The target is a metallo-beta-lactamase domain-containing protein from Pseudomonadota.

Target sequence: MPDCIRIGDIDVRVVDQPHGNITSAGLRFDSNDKSIGYATDFHEMTSDMRALYTGLDLWVVDALRRAPHPTHPNLDAVLEWAGELAPRHTVLVHMDQSMDYAALSAALPKSIEPGYDGMEVL

Starting minibinder sequence: GLDRIRFGSAAALAADDPELRRAVELADRIAREVRREHPELVRNPADFERELRRRFAEEGLSTGEFHFLKKLAEAWSLVRWLLNR

Predicted starting complex, target first:
Amino acid sequence: MPDCIRIGDIDVRVVDQPHGNITSAGLRFDSNDKSIGYATDFHEMTSDMRALYTGLDLWVVDALRRAPHPTHPNLDAVLEWAGELAPRHTVLVHMDQSMDYAALSAALPKSIEPGYDGMEVL
Amino acid sequence: GLDRIRFGSAAALAADDPELRRAVELADRIAREVRREHPELVRNPADFERELRRRFAEEGLSTGEFHFLKKLAEAWSLVRWLLNR
């Protein structure tokens, strides 16, 4: 079940995400009129996750590779979910070496952006 | 690329919850110790995460607490950066 906490002026909601044989945390941040979802370390989109990640301004989401993977989503799955959830913007993260930034940028819809090497979590 | 997760950024997130702040500060200390003691792991995110999880277990933090704190630190730094674009 999702938890809800407030840190400063940001509301943080949490959802359980399946990640192989364990559970990982998915996060939604709401501050003023902005909403950001953070979905990493998961392999399946549950109904609770869909409820959490609806109506986002930005969705940051794990997209490991094009080929299927047992514990992380592949690109096609993420594109399908992004189409369903319709966030205003999507950033793909945790991509492996097979995911070329230039090729992805050319093929992806304008609302979906691959993460790049200079994008660091500070 | 390199694992650039910084638990210290999450300490600012936890300012209004003293128990969460202490957990984040402990996590930050452990991450710094692992980087110092095992610099070779910084280039391998899976091995680095495995060692962090082992150290968290030694301090009595559950796997769930580890994953939550990791996600908070990753998310907060990125969220602040993106909100300021």
């Amino acid at each position: 079940m999702p938890d809800c906490i407030r840190i400063g002026d940001i509301d943080v909601r949490v959802v359980d995400q399946p990640h192989g044989n364990i559970t990982s945390a998915g996060l939604r941040f709401d501050s003023n009129d902005k909403s950001i979802g953070y979905a990493t370390d998961f392999h399946e989109m549950t109904s609770d996750m869909r409820a959490l990640y609806t109506g986002l301004d930005l969705w940051v989401v794990d997209a490991l590779r094009r080929a299927p993977h047992p514990t992380h989503p592949n690109l096609d799955a993420v594109l399908e979910w992004a189409g369903e959830l319709a966030p205003r913007h999507t950033v793909l993260v945790h991509m492996d070496q097979s995911m070329d930034y230039a090729a992805l940028s050319a093929a992806l819809p304008k609302s979906i952006e691959p993460g790049y090497d200079g994008m660091e979590v500070l | 690329g390199l694992d650039r997760i910084r638990f210290g950024s999450a300490a600012a997130l936890a300012a209004d919850d003293p128990e969460l702040r202490r957990a984040v500060e402990l996590a930050d200390r452990i991450a710094r110790e692992v980087r110092r003691e095992h610099p070779e792991l910084v280039r391998n995110p899976a091995d680095f995460e495995r060692e962090l999880r082992r150290r968290f277990a030694e301090e009595g933090l559950s796997t769930g607490e580890f994953h939550f704190l990791k996600k908070l630190a990753e998310a907060w730094s990125l969220v602040r950066w993106l909100l300021n674009r």

All structures and binding outcomes here are predicted by computation, with nothing measured experimentally.

The first candidate combines the binder swaps E74D, L78I and L83M, and predicted binding is essentially unchanged. The shorter D74 loses the hydrogen bond to target Y38, and I78 loses contact with target M119. M83 keeps the leucine's contacts and adds target I10, F29, D30 and S31, perhaps offsetting those losses. The starting design remains the parent.

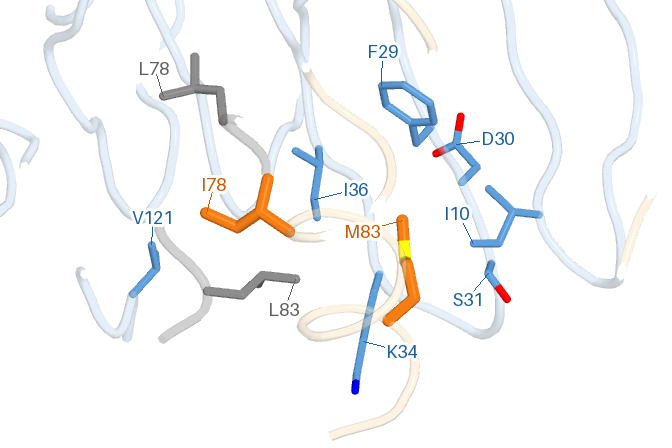
L83M and L78I near target I10, F29, K34 and I36, with the old binder overlaid on the new pose, old side chains gray, new ones orange and target residues blue. These views use one predicted model apiece and draw its polar contacts as dashes; the discussion ignores those that don't recur across predictions.

A75F with L83V also leaves the prediction level. F75 keeps target F29 but trades Y38 for I36, while V83 lets go of target K34 and I36. The binder shifts and its N-terminal residues find new contacts, which may compensate. Neither swap is kept.

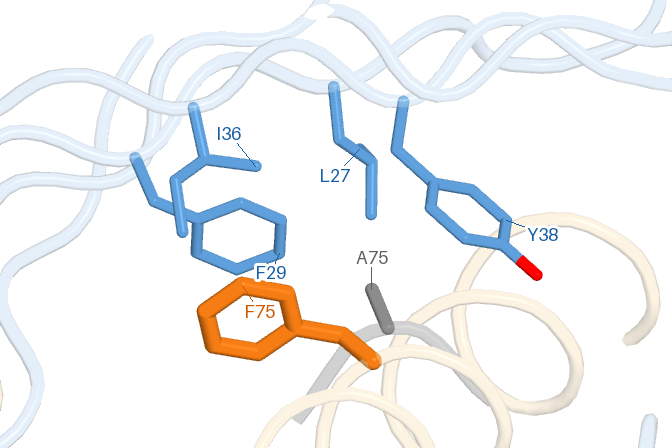
A75F among target L27, F29, I36 and Y38.

Pairing K71L with E74P brings a predicted loss. The parent's K71 hydrogen-bonds to target A25 and T40 and forms a salt bridge with D41, and its E74 hydrogen-bonds to target Y38. The candidate cannot be placed reliably and is dropped. Neither new side chain can make those bonds, and proline may also distort the helix.

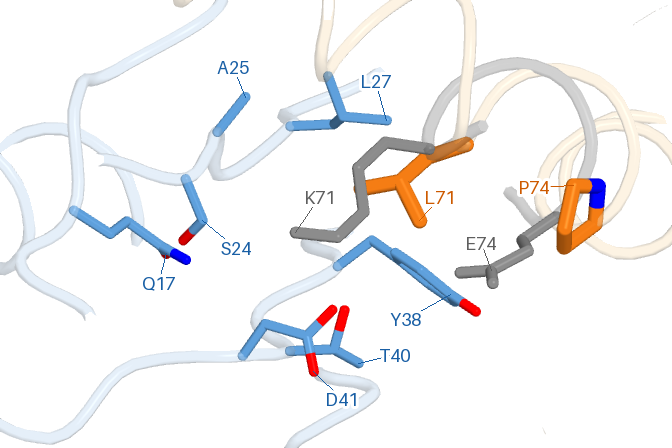
K71L and E74P with target A25, Y38, T40 and D41.

A23K with K71S gives a large predicted gain and becomes the parent. Binder position 23 has no lasting target contact before or after. S71 gives up target T40 and D41 but still hydrogen-bonds to the A25 backbone. The pose shifts, bringing binder W81 against target E120, and binder R85 into a salt bridge with target D9 and a hydrogen bond with S31. A small polar residue may let the helix seat better, though neither swap is tested alone.

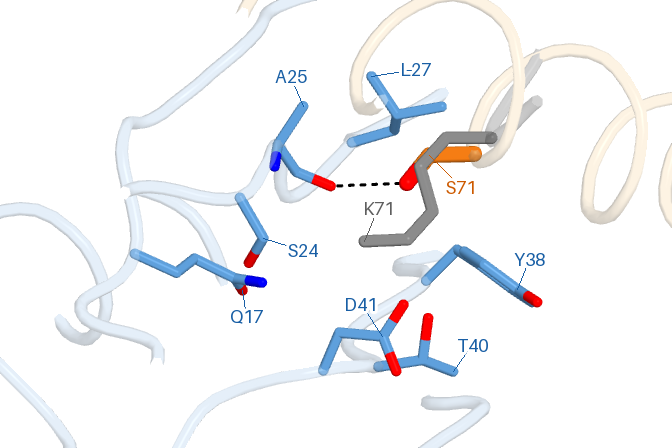
K71S beside target A25, L27, Y38 and D41.

A large predicted loss follows from L20I, F68H and L78I, so the parent stands. Its F68 lies against target M1, P2, V14 and L27, its L78 meets target V60, and its L20 grazes target I5. No dependable pose emerges to show what replaces these contacts. Since L78I appears in an earlier neutral candidate, polar histidine on a hydrophobic patch is a likelier suspect.

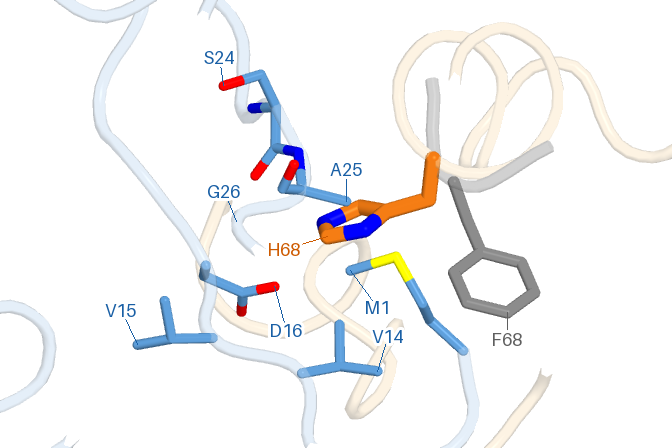
F68H overlaid on the parent's pose, near target M1, V14 and A25.

The candidate carrying F68M, E74F, L78N and R85K is rejected with a large predicted loss. Its placement is uncertain, but the chemistry suggests several costs: F74 cannot hydrogen-bond to target Y38, and N78 is polar where leucine covered target V60. The other swaps alter the contacts with target V14 and L27 and the salt bridge to D9.

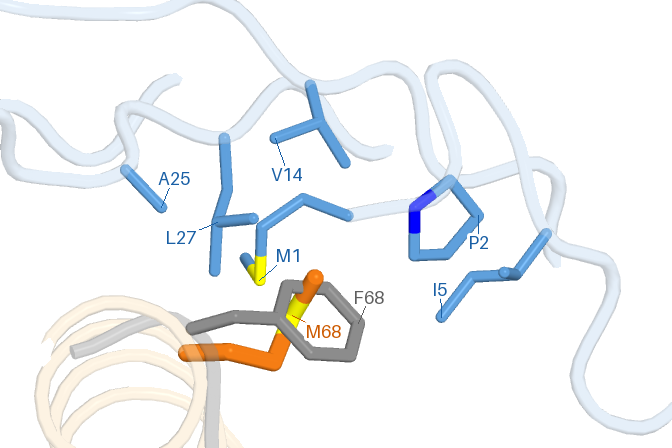
F68M with target M1, P2, V14 and L27.

Together, H67F, L72R, E74Q and A75G produce a large predicted loss and are discarded. In the parent, H67 touches target I22 and S24, L72 covers target I7 and F29, and E74 and A75 meet target Y38. The new complex is too uncertain to read, but arginine would bring charge to a greasy surface, and glycine may loosen the helix.

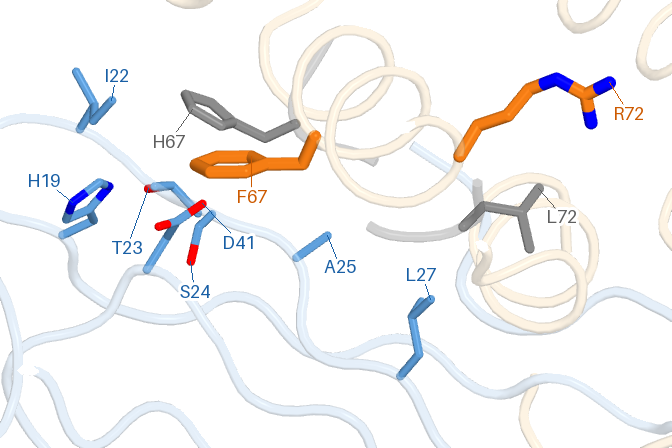
H67F and L72R overlaid on the parent's pose, near target I22, S24 and L27.

H67Q and L82F yield a predicted gain, and both carry forward. Q67 keeps target S24 and releases I22. F82 stays on target I36 and L58 while exchanging V121 for D57, and its broad ring may cover that surface better. Binder R85 also trades target D9 and S31 for a backbone hydrogen bond with K34, so its salt bridge seems dispensable.

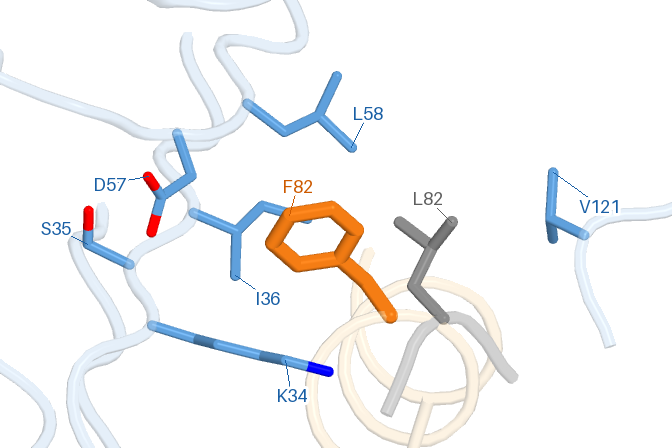
L82F against target I36, D57 and L58.

With Q67M, S71L, L72A and W81L, the result is a large predicted loss, and the parent is retained. Its residues at these positions contact target S24, A25, F29 and V121, among others, whereas the candidate has no trustworthy pose. Leucine may crowd the space serine fits, and alanine probably falls short of target I7 and F29.

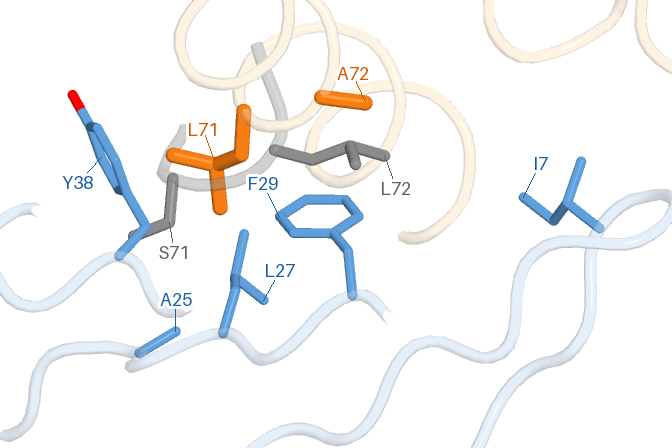
S71L and L72A near target I7, A25, L27 and F29.

A10L, L78Y and W81R make a new parent with a predicted gain. Y78 keeps target V60 and extends to V93, R81 moves from target V121 to G118, and binder position 10 stays off the interface. Binder R85 regains its salt bridge to target D9. Tyrosine's reach across both valines is a plausible benefit, though its share cannot be separated.

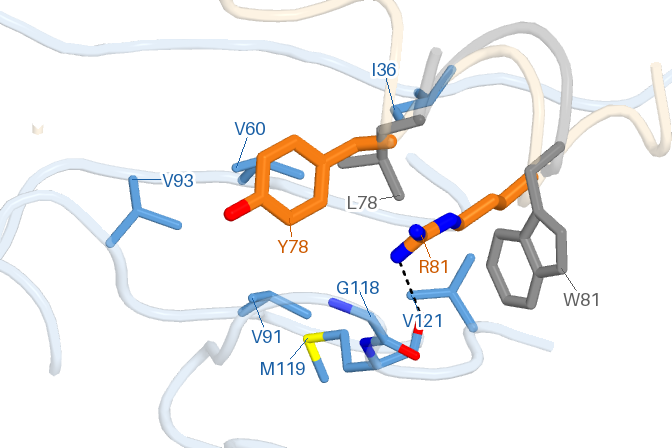
L78Y and W81R with target V60, V93, G118 and V121.

Combining L13Y, L72Y, V79A and R81I causes a large predicted loss, and none is kept. Both tyrosines preserve the leucines' contacts, but A79 loses target I36 and I81 loses target G118. The binder shifts, taking its F68 and S71 off target L27. Added bulk in one place and less in another may unseat the helix.

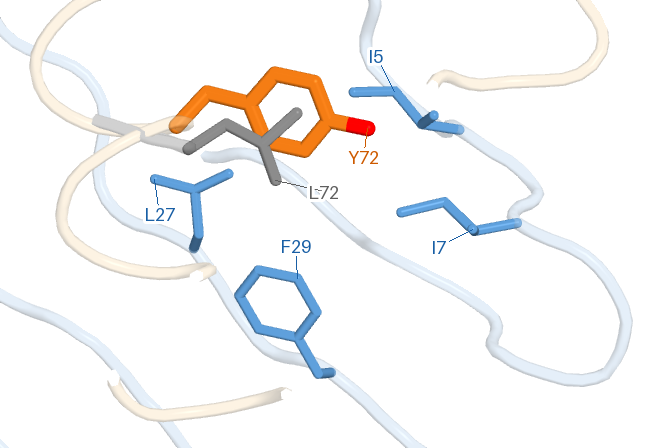
L72Y among target I5, I7, L27 and F29.

E65D with S77P makes no appreciable predicted difference, leaving the parent in place. Binder position 65 has no stable contact either way, while P77 picks up target E120. Proline usually strains a helix, and the contacts do not explain its tolerance here.

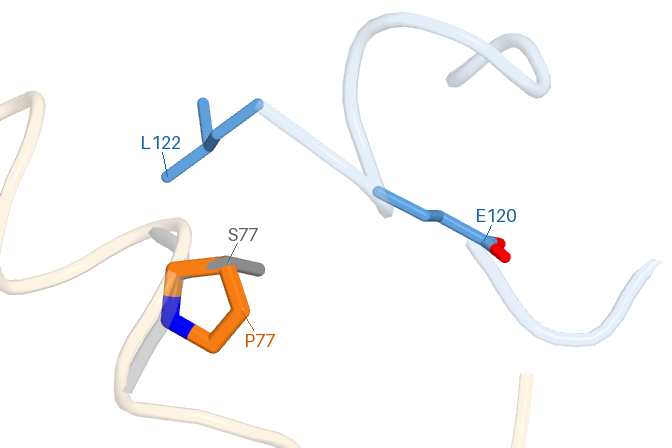
S77P beside target E120 and L122.

The prediction also holds steady for L13I, D17N and E65D, which are not adopted. I13 rests on target I7 as leucine does, N17 only brushes target I5 and R6, and D65 skims target M1. Such marginal additions are consistent with a neutral result.

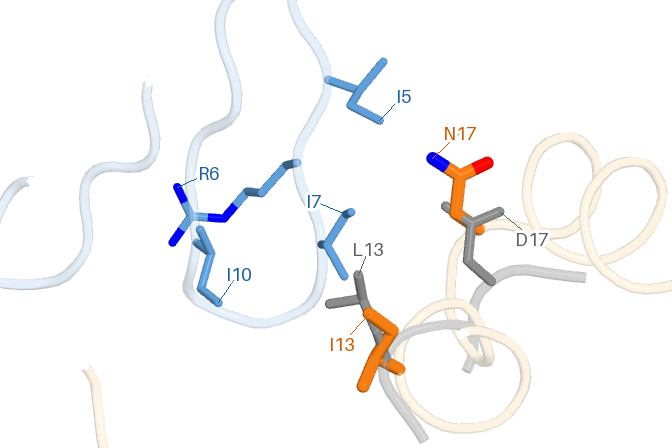
L13I and D17N near target I5, R6 and I7.

D16S, D17N, L26I and A73Q deliver a predicted gain and pass into the parent. Where neither aspartate held a contact, S16 hydrogen-bonds to the backbone of target G8, and N17 to that of target R6. Binder I26 and Q73 remain out of contact. D17N forms no such bond in the previous candidate, so it may depend on its companions, perhaps on removal of the neighbouring charge.

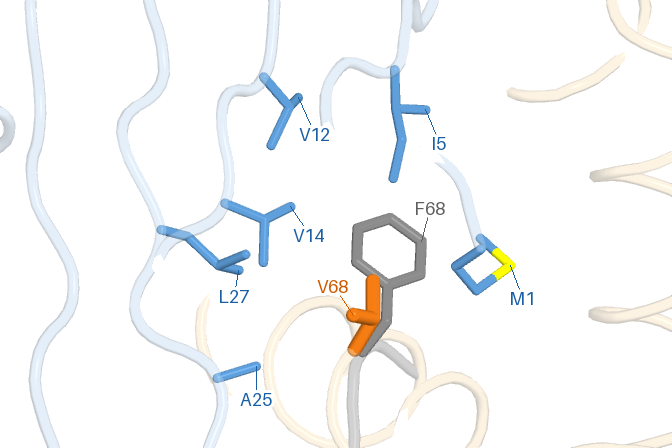
For comparison, the separate swap F68V near target M1, I5, V14 and L27.



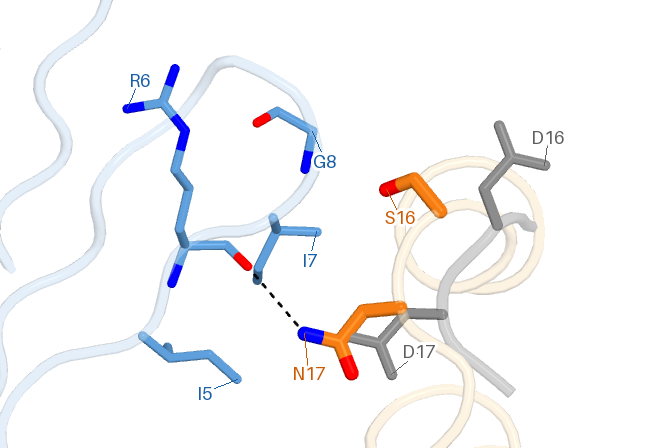
D17N and D16S along target I5, R6, I7 and G8.

The order needs one correction: a candidate with F68V and L83H comes just before those four swaps, and shows a predicted loss against the parent that lacks them. The smaller V68 touches target M1 and V14 but misses I5 and L27. H83 gains a backbone hydrogen bond to target K34 but leaves I10, and binder R85 loses target D9 and S31. Reduced hydrophobic coverage is a likely cause, and neither swap is kept.

On the parent bearing S16 and N17, the swaps S16Q, N17M, K70M and L72F lead to a large predicted loss. Q16 still bonds to target G8, but M17 loses the hydrogen bond to target R6, and M70 the salt bridge to target D41. F72 keeps target F29 while moving from L27 to I7. The added packing apparently cannot replace what is lost.

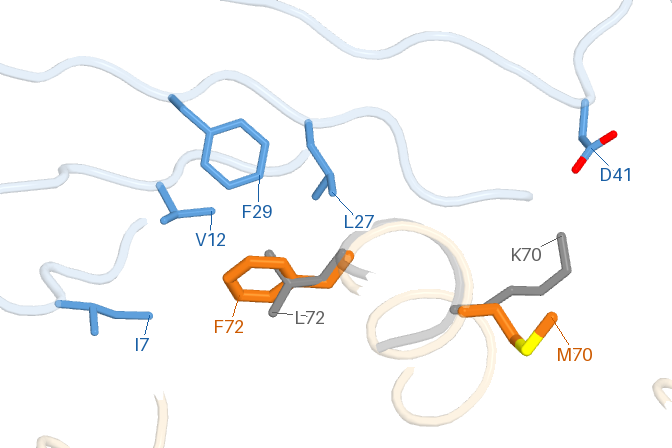
L72F and K70M with target I7, L27, F29 and D41.

The best design overall is that parent, a large predicted gain over the start, with a confidently modelled interface. It carries A10L, D16S, D17N, A23K, L26I, H67Q, K71S, A73Q, L78Y, W81R and L82F.

Final sequence: GLDRIRFGSLAALAASNPELRRKVEIADRIAREVRREHPELVRNPADFERELRRRFAEEGLSTGEFQFLKSLQEAWSYVRRFLNR

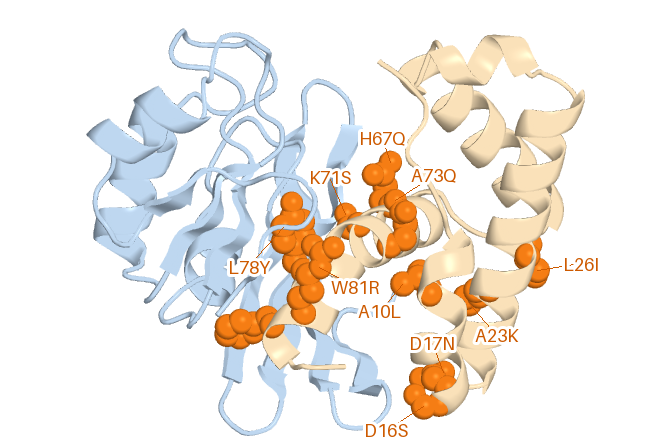
The final complex, with the target pale blue, the binder pale orange and side chains that differ from the start as orange spheres.

The predictions favor a helix that lays a hydrophobic face across the target's strands. Aromatic binder residues suit three sites: F68 on target I5, V14 and L27, Y78 on target V60 and V93, and F82 on target I36 and L58. Between them, aliphatic L72, A75 and V79 surround target F29. Binder L13 and L20 cover target I7, and binder W76 and L83 cover target I10.

Around that face, the favored design has short polar side chains bonding to the target's backbone: binder S71 to target A25, S16 to G8 and N17 to R6. Its charged residues meet target side chains, K70 with D41, E74 with Y38 and R85 with D9.

The predictions disfavor candidates that replace binder F68 or L72, put leucine at 71, shrink V79, or strip the polar contacts at 17 and 70. Each of these warnings comes from combined swaps, so none establishes the cost of a single change.